# Fitting a helical minibinder to shikimate kinase

The surface that the binder covered on this shikimate kinase, from the Bacteroidota/Chlorobiota group, ran from a glycine-rich loop near the N-terminus across neighbouring helices to a long loop of basic and nonpolar residues. The binder was a 72-residue protein with three helices.

Target sequence: MKRIYIIGFMGVGKSTAGKKLASRLGWEFLDTDATFEKKYKVSINTFFEKYGEKLFRKLEHDVLKSTFNLNNYVISTGGGMPCYLDAMYQINRNGISVYLDMNENAILHRLQNSKQKRPLVVYKPENELTDFIKEKLIDRIPYYSQATISVPAISFNLDELLKRIKSI

Starting binder: MEEEIERVVDRFIEASHRFQFGEIDLDEYFRAFWDALEDLNDLYLRGNPEERAMARAAAKKVVKLLLMAFSR

Predicted structure:
């Protein structure tokens, strides 16, 4: 067991959980988004705007492949990486994948609860946001569900994750 | 007013970078999002027609940034 990949939707706490896991194992931690930005000397948002998603996904996959020679690493991936090319096959062939699971209702509930109650007239984004998040998560669940281990992102339990990893 | 609109958008861009790298959590990011829209709404209500169009365009940009964070 040489590599553990943390996958899941954006904002579920992959980097925090990954750093805690790496510290407990005495391993190194790597974030593939940070690696991408360092390698190409550009923010991912700027890259996406200038060069488009297709090239981003190709180069993002190259960053993923560059991790396959690392030993004793916990790797956090970008939210979309598992969903493109043969990424999940390669991840599962090269290590243990851990899906940090936060369901659609939990995400949408957090979006709604963060809103103040004053009405907005400048722009009303609520349905657009809800529809987008639902569609994106539905599209990605078939890839995330291929993970070796799935654990809740909410009330993340590092001791339980370690037990499951050791039982493999 | 144009400078105020730009400052709101820039603040949310910074929040989006911090969110990407786990420096703020999902609750904090969504709060920053709604705060930005509320600030733009206040500017919209005070604006002349040109300023209202700018505030609305900025609100759409703030929404696009949120969607992009979840598209990656």
């Amino acid at each position: 067991m040489k590599r553990i990949y943390i996958i899941g939707f954006m904002g579920v706490g992959k980097s925090t959980a990954g750093k805690k896991l790496a510290s407990r194992l005495g391993w190194e931690f790597l974030d593939t988004d940070a690696t991408f930005e360092k390698k190409y000397k550009v923010s991912i948002n700027t890259f996406f705007e200038k060069y488009g998603e297709k090239l981003f996904r190709k180069l993002e996959h190259d960053v993923l492949k560059s991790t396959f020679n690392l030993n004793n690493y916990v790797i956090s991936t970008g939210g979309g990486m598992p969903c493109y090319l043969d990424a999940m096959y390669q991840i599962n062939r090269n290590g243990i994948s851990v899906y940090l699971d936060m369901n659609e209702n939990a995400i949408l509930h957090r979006l709604q609860n963060s809103k103040q109650k004053r009405p907005l007239v400048v722009y009303k984004p609520e349905n657009e946001l809800t529809d987008f998040i639902k569609e994106k998560l539905i599209d990605r669940i078939p890839y995330y569900s291929q993970a070796t281990i799935s654990v809740p992102a909410i009330s993340f339990n590092l001791d339980e994750l370690l037990k499951r990893i050791k039982s493999i | 007013m144009e400078e105020e609109i730009e400052r709101v958008v820039d603040r949310f861009i910074e929040a989006s970078h911090r969110f990407q790298f786990g420096e703020i959590d999902l609750d904090e990011y969504f709060r920053a999002f709604w705060d930005a829209l509320e600030d733009l709404n206040d500017l919209y209500l005070r604006g002349n027609p040109e300023e209202r169009a700018m505030a609305r365009a900025a609100a759409k940009k703030v929404v696009k940034l949120l969607l992009m964070a979840f598209s990656r």

Every structure described here, and every gain, loss or tie, was a computational estimate rather than a measurement. Each step mutated the working design, the best binder so far, and was judged against it.

## The middle of helix 2 and the C-terminus

With W34E, predicted binding came out weaker than for the starting design. The binder's tryptophan had lain among target L111, S114, K115, L120, P125, E126 and L129, and hydrogen-bonded to the L111 backbone. Glutamate found a salt bridge to target R110 and hydrogen bonds along S114 to Q116, but left the leucines and proline. Those polar gains apparently could not replace a large buried ring, and W34 stayed.

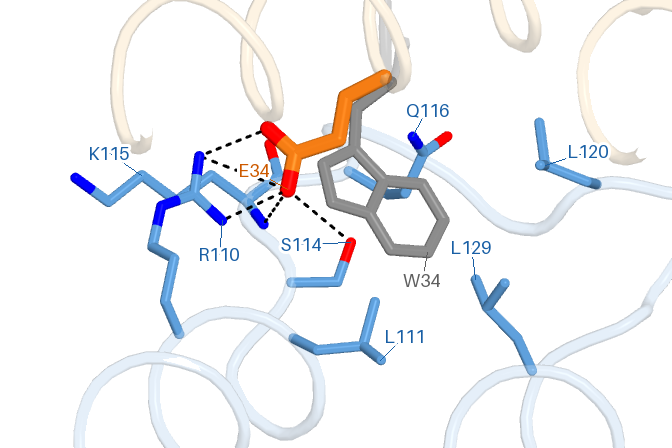
W34E near target R110, L111, S114 and L120, with the old side chain gray, the new one orange and target residues blue. In every panel, a dashed line is a polar contact in that particular model; only those that persist from model to model count as bonds in the text.

R72L made for a better binder in the prediction. The terminal arginine had touched target I44 and hydrogen-bonded to N45. Leucine gave up that bond but reached F48 as well as I44, while its backbone stayed bonded to target R57 and G80. A nonpolar side chain probably suited this greasy patch better, and R72L entered the working design.

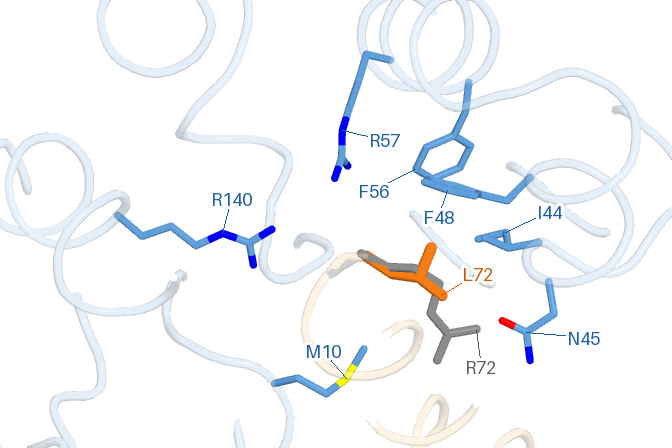
R72L among target I44, N45, F48 and R57.

The R31K variant was predicted to bind about as tightly as the working design. Arginine and lysine both only grazed target S114, so trading one positive charge for another changed little. R31 remained.

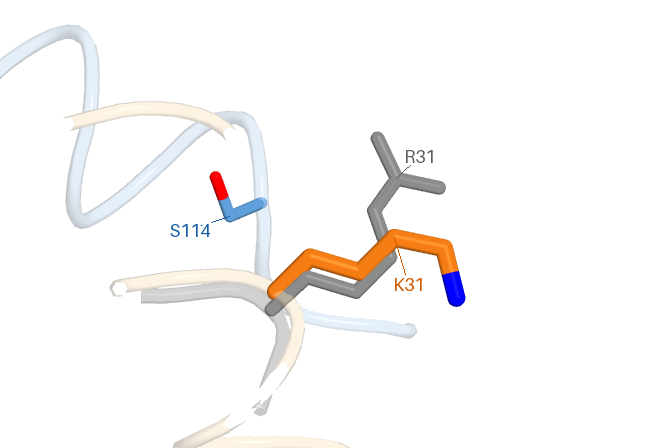
R31K beside target S114.

From what the model said, L72D likely diminished binding. Aspartate kept the backbone bonds but left target I44 and F48, settling against M10 and near the acidic D33 and E60. Lost nonpolar contact and charge repulsion probably both contributed, and leucine was retained.

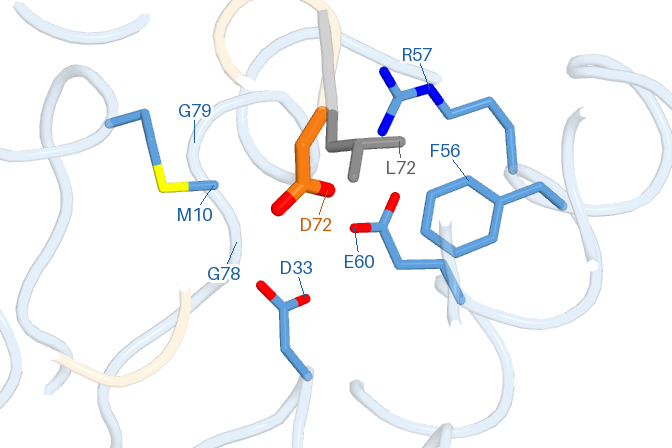
L72D near target M10, D33, R57 and E60.

## Along helix 2

With L40M, computed binding came out about equal to that of the working design. Either side chain merely brushed target V122, leaving methionine little to improve on. It was not adopted.

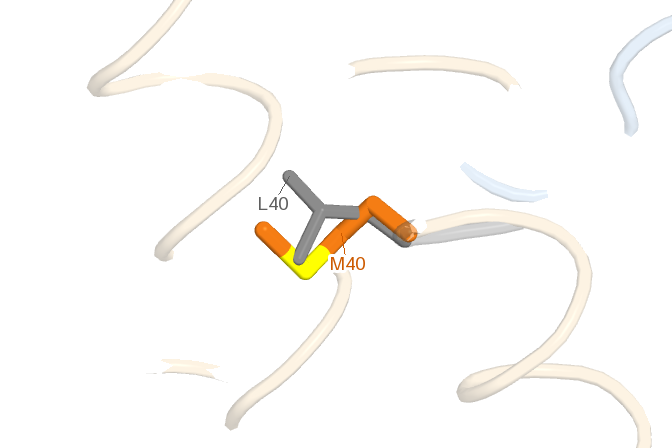
L40M, with no target residue close enough to be drawn.

F33V left the binder essentially unchanged in predicted strength. The phenylalanine had rested against target L129, whereas valine made no lasting contact. That ring seemed dispensable, perhaps because binder W34 and L66 also lay against L129. The working design kept F33.

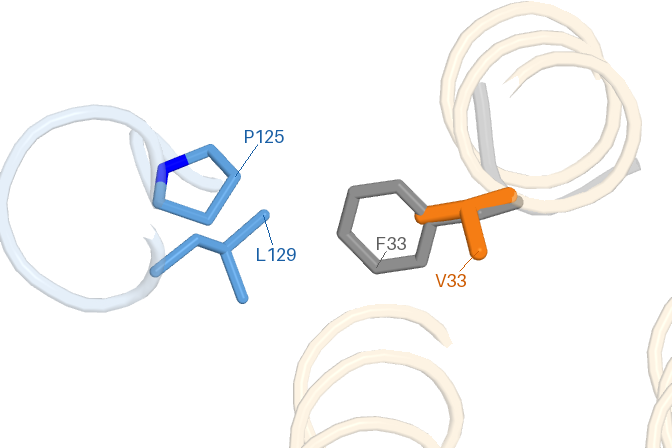
F33V near target P125 and L129.

The F30L+R31Y+L37F variant was predicted to bind less tightly than the working design. At binder position 30, leucine held target R110 and L111 but lost I107. Y31 had no stable partner, and the bulkier F37 exchanged target L120 for V122 and Y123 while keeping P125. This step could not apportion the loss among the mutations, and all were discarded.

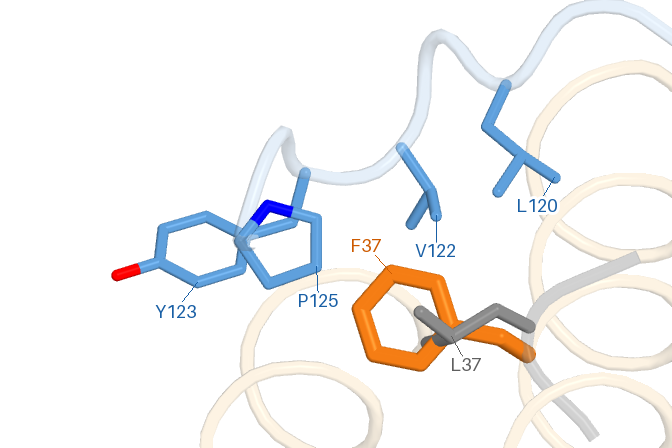
L37F among target L120, V122, Y123 and P125.

## Helix 3 and the edge of helix 2

According to the model, L67K likely enhanced binding. Leucine had touched target L129 and F132. Lysine kept both, extended along E128 and formed a salt bridge with it. Its long hydrocarbon stem and charged tip can suit a nonpolar patch with an acidic rim. K67 joined L72 in the working design.

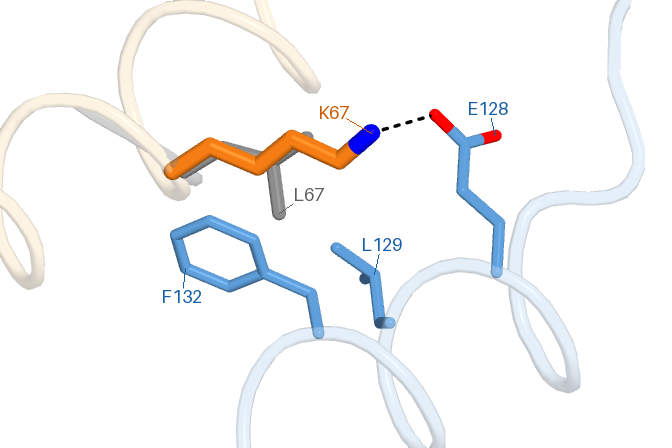
L67K against target E128, L129 and F132.

With R31K, tried again on this new background, predicted binding came out about the same. Arginine here hydrogen-bonded to the backbone of target S114, while lysine had no steady contact. That bond seemed to be worth little, and R31 again stayed.

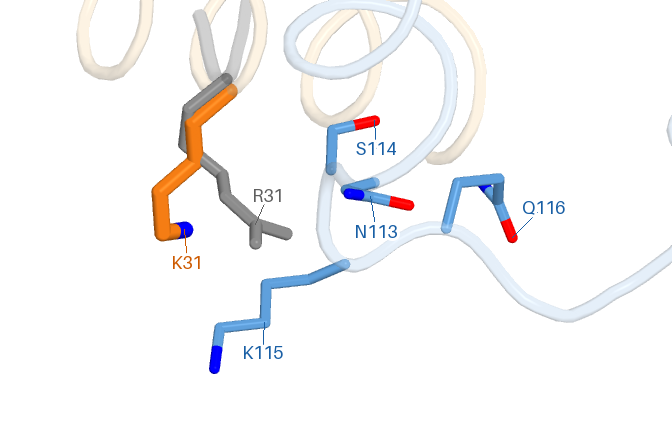
R31K near target N113, S114, K115 and Q116.

K67M made for a binder of roughly unchanged predicted strength. Methionine lay along target E128, L129 and F132 as lysine had, but without the salt bridge. This suggested that lysine's advantage over leucine came more from a long, flexible chain reaching E128 than from its charge. K67 was kept.

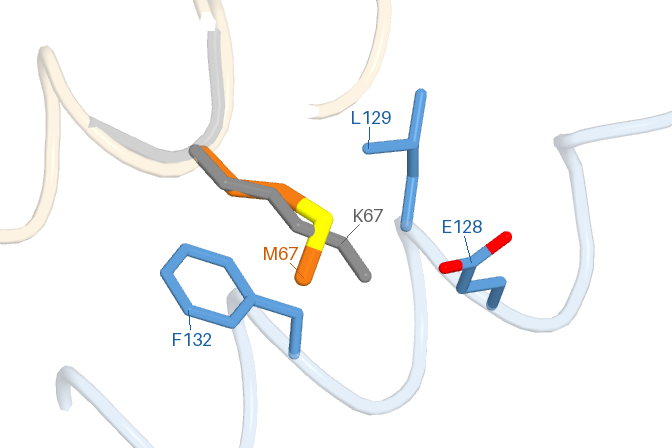
K67M against target E128, L129 and F132.

## The glycine-rich loop and the face around R110

The G22D+E38G+F70L variant was predicted to bind more tightly than the working design. Binder G22, in the loop after helix 1, had made no steady contact. Aspartate there nestled against target G13 and S15 and hydrogen-bonded to the backbone of K14, S15 and T16. These belong to the kinase's phosphate-binding motif, whose backbone amides are well arranged to hold a negative group.

Meanwhile, E38G removed a salt bridge to target R118. F70L kept target F9, traded M10 for F132 and I133, and lost a backbone bond to R140. The new aspartate bonds were a plausible source of the gain, but no variant isolated them. All three mutations were carried forward.

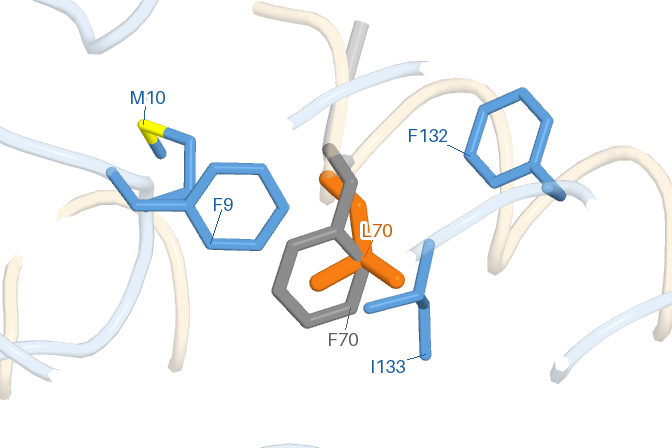
F70L among target F9, M10, F132 and I133.

From what the model said, G38L likely had no real effect on binding. Glycine had hardly reached target R118 and L120, while leucine touched both, along with Q116. The added contact did not explain the tie, and G38 stayed.

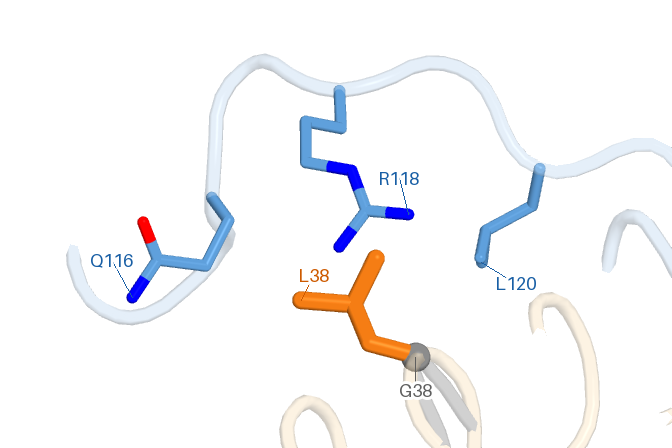
G38L beside target Q116, R118 and L120.

With F30Q, predicted binding came out far weaker than for the working design. The binder's phenylalanine had spanned target I107, R110 and L111, whereas glutamine touched only L111. Binder W34 also lost contact with target L111 and K115. A polar amide probably fitted this largely nonpolar site poorly and unsettled its neighbour, so F30 remained.

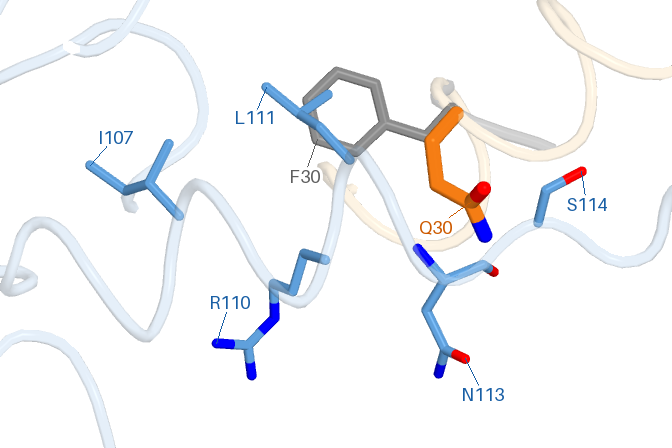
F30Q near target I107, R110 and L111.

F30L, this time alone, made for a worse binder in the prediction. Leucine retained target R110 and L111 but fell short of I107, which binder L26 also lost. The milder penalty, compared with glutamine, suggested that nonpolar character helped but the ring's size mattered too. F30L could therefore have contributed to the earlier loss with F30L+R31Y+L37F, and it was dropped.

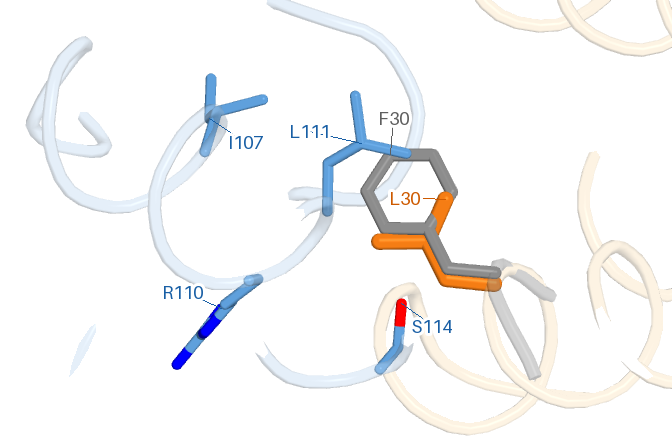
F30L near target I107, R110, L111 and S114.

The D27H variant was predicted to bind about as tightly as the working design. Aspartate had formed a salt bridge with target R110 and a backbone hydrogen bond to S114, while histidine simply leaned on S114. Water competes for exposed charge pairs, which may be why the loss cost so little. D27 was retained.

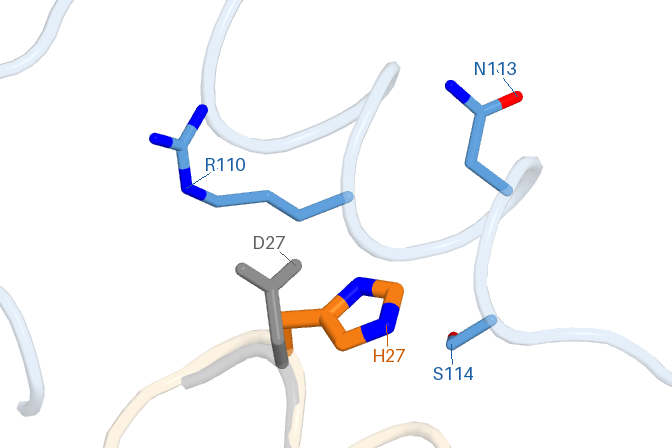
D27H near target R110, N113 and S114.

## The two ends of the interface's nonpolar lining

According to the model, L65I likely left binding unchanged. Leucine had only skimmed target E49, and isoleucine had no lasting partner. The position appeared peripheral, and L65 stayed.

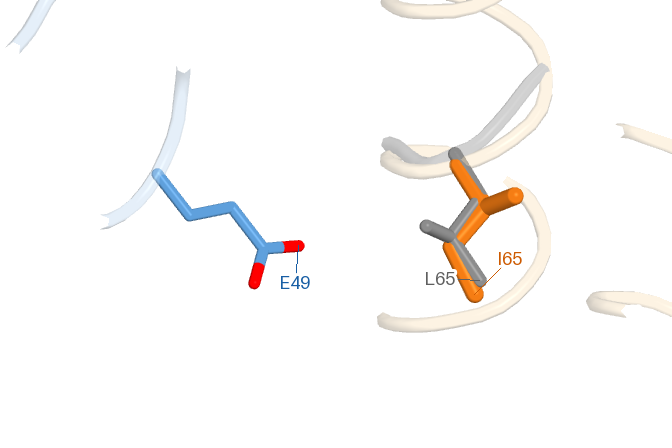
L65I near target E49.

With D22V+L26S+L70F, predicted binding came out far weaker than for the working design. Valine touched target S15 but lost aspartate's hydrogen bonds to the K14 to T16 backbone. S26 replaced leucine's contact with target I107 and R110 by a hydrogen bond to R110, and binder F30 also lost I107. F70 added target M10 and I107 and regained the backbone bond to R140. The losses at positions 22 and 26 offered a plausible explanation, though no single mutation could be blamed. None was kept.

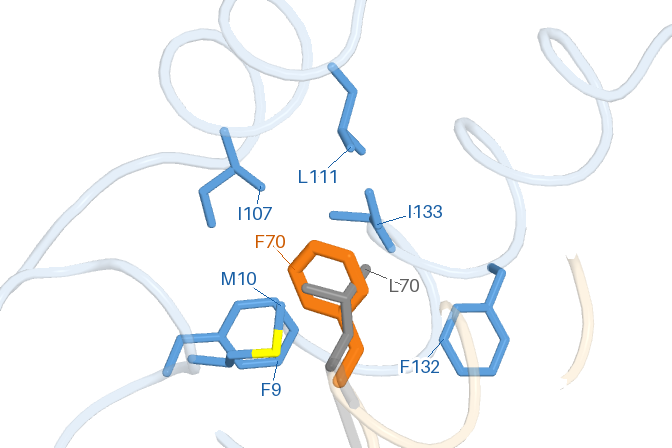
L70F among target F9, M10, I107, F132 and I133.

## What the target wants from a binder

The best design overall carried G22D+E38G+L67K+F70L+R72L. It was predicted to bind far better than the starting design, with a confidently modelled interface.

Final binder: MEEEIERVVDRFIEASHRFQFDEIDLDEYFRAFWDALGDLNDLYLRGNPEERAMARAAAKKVVKLLKMALSL

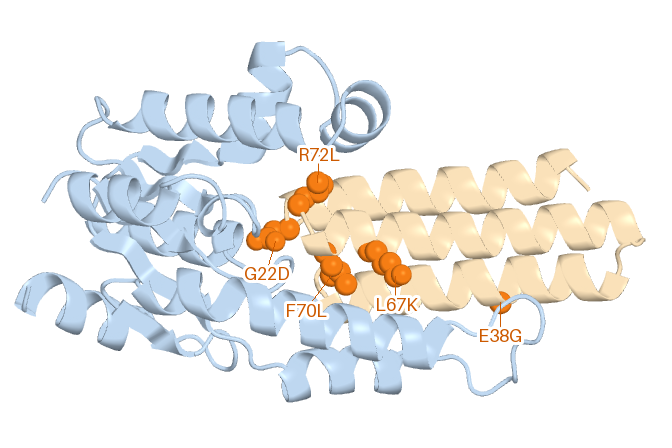
The whole final complex, with the target pale blue, the binder pale orange and side chains that differ from the start as orange spheres.

The predictions favored large aromatic side chains on binder helix 2: phenylalanine at 30 against target I107, R110 and L111, and tryptophan at 34 between target L111, L120 and P125. They also favored leucine at 72 against target I44 and F48, and a long chain at 67, lysine or methionine, running from target L129 and F132 to E128.

Aspartate at binder position 22, facing the backbone of target K14 to T16, belonged to the favored design, as did leucines at 26 and 70, but these were tested only in combinations. Binder N41 and Y44 held the target loop at V121 and V122 in both the starting and final models, though neither was mutated. Positions 27, 31, 33, 38, 40 and 65 tolerated the single substitutions tried.

The predictions argued against a smaller or polar residue at binder position 30, an acid in place of W34, and an acid at 72 near target D33 and E60. Where single mutations allowed a comparison, a good nonpolar fit generally counted for more than a salt bridge.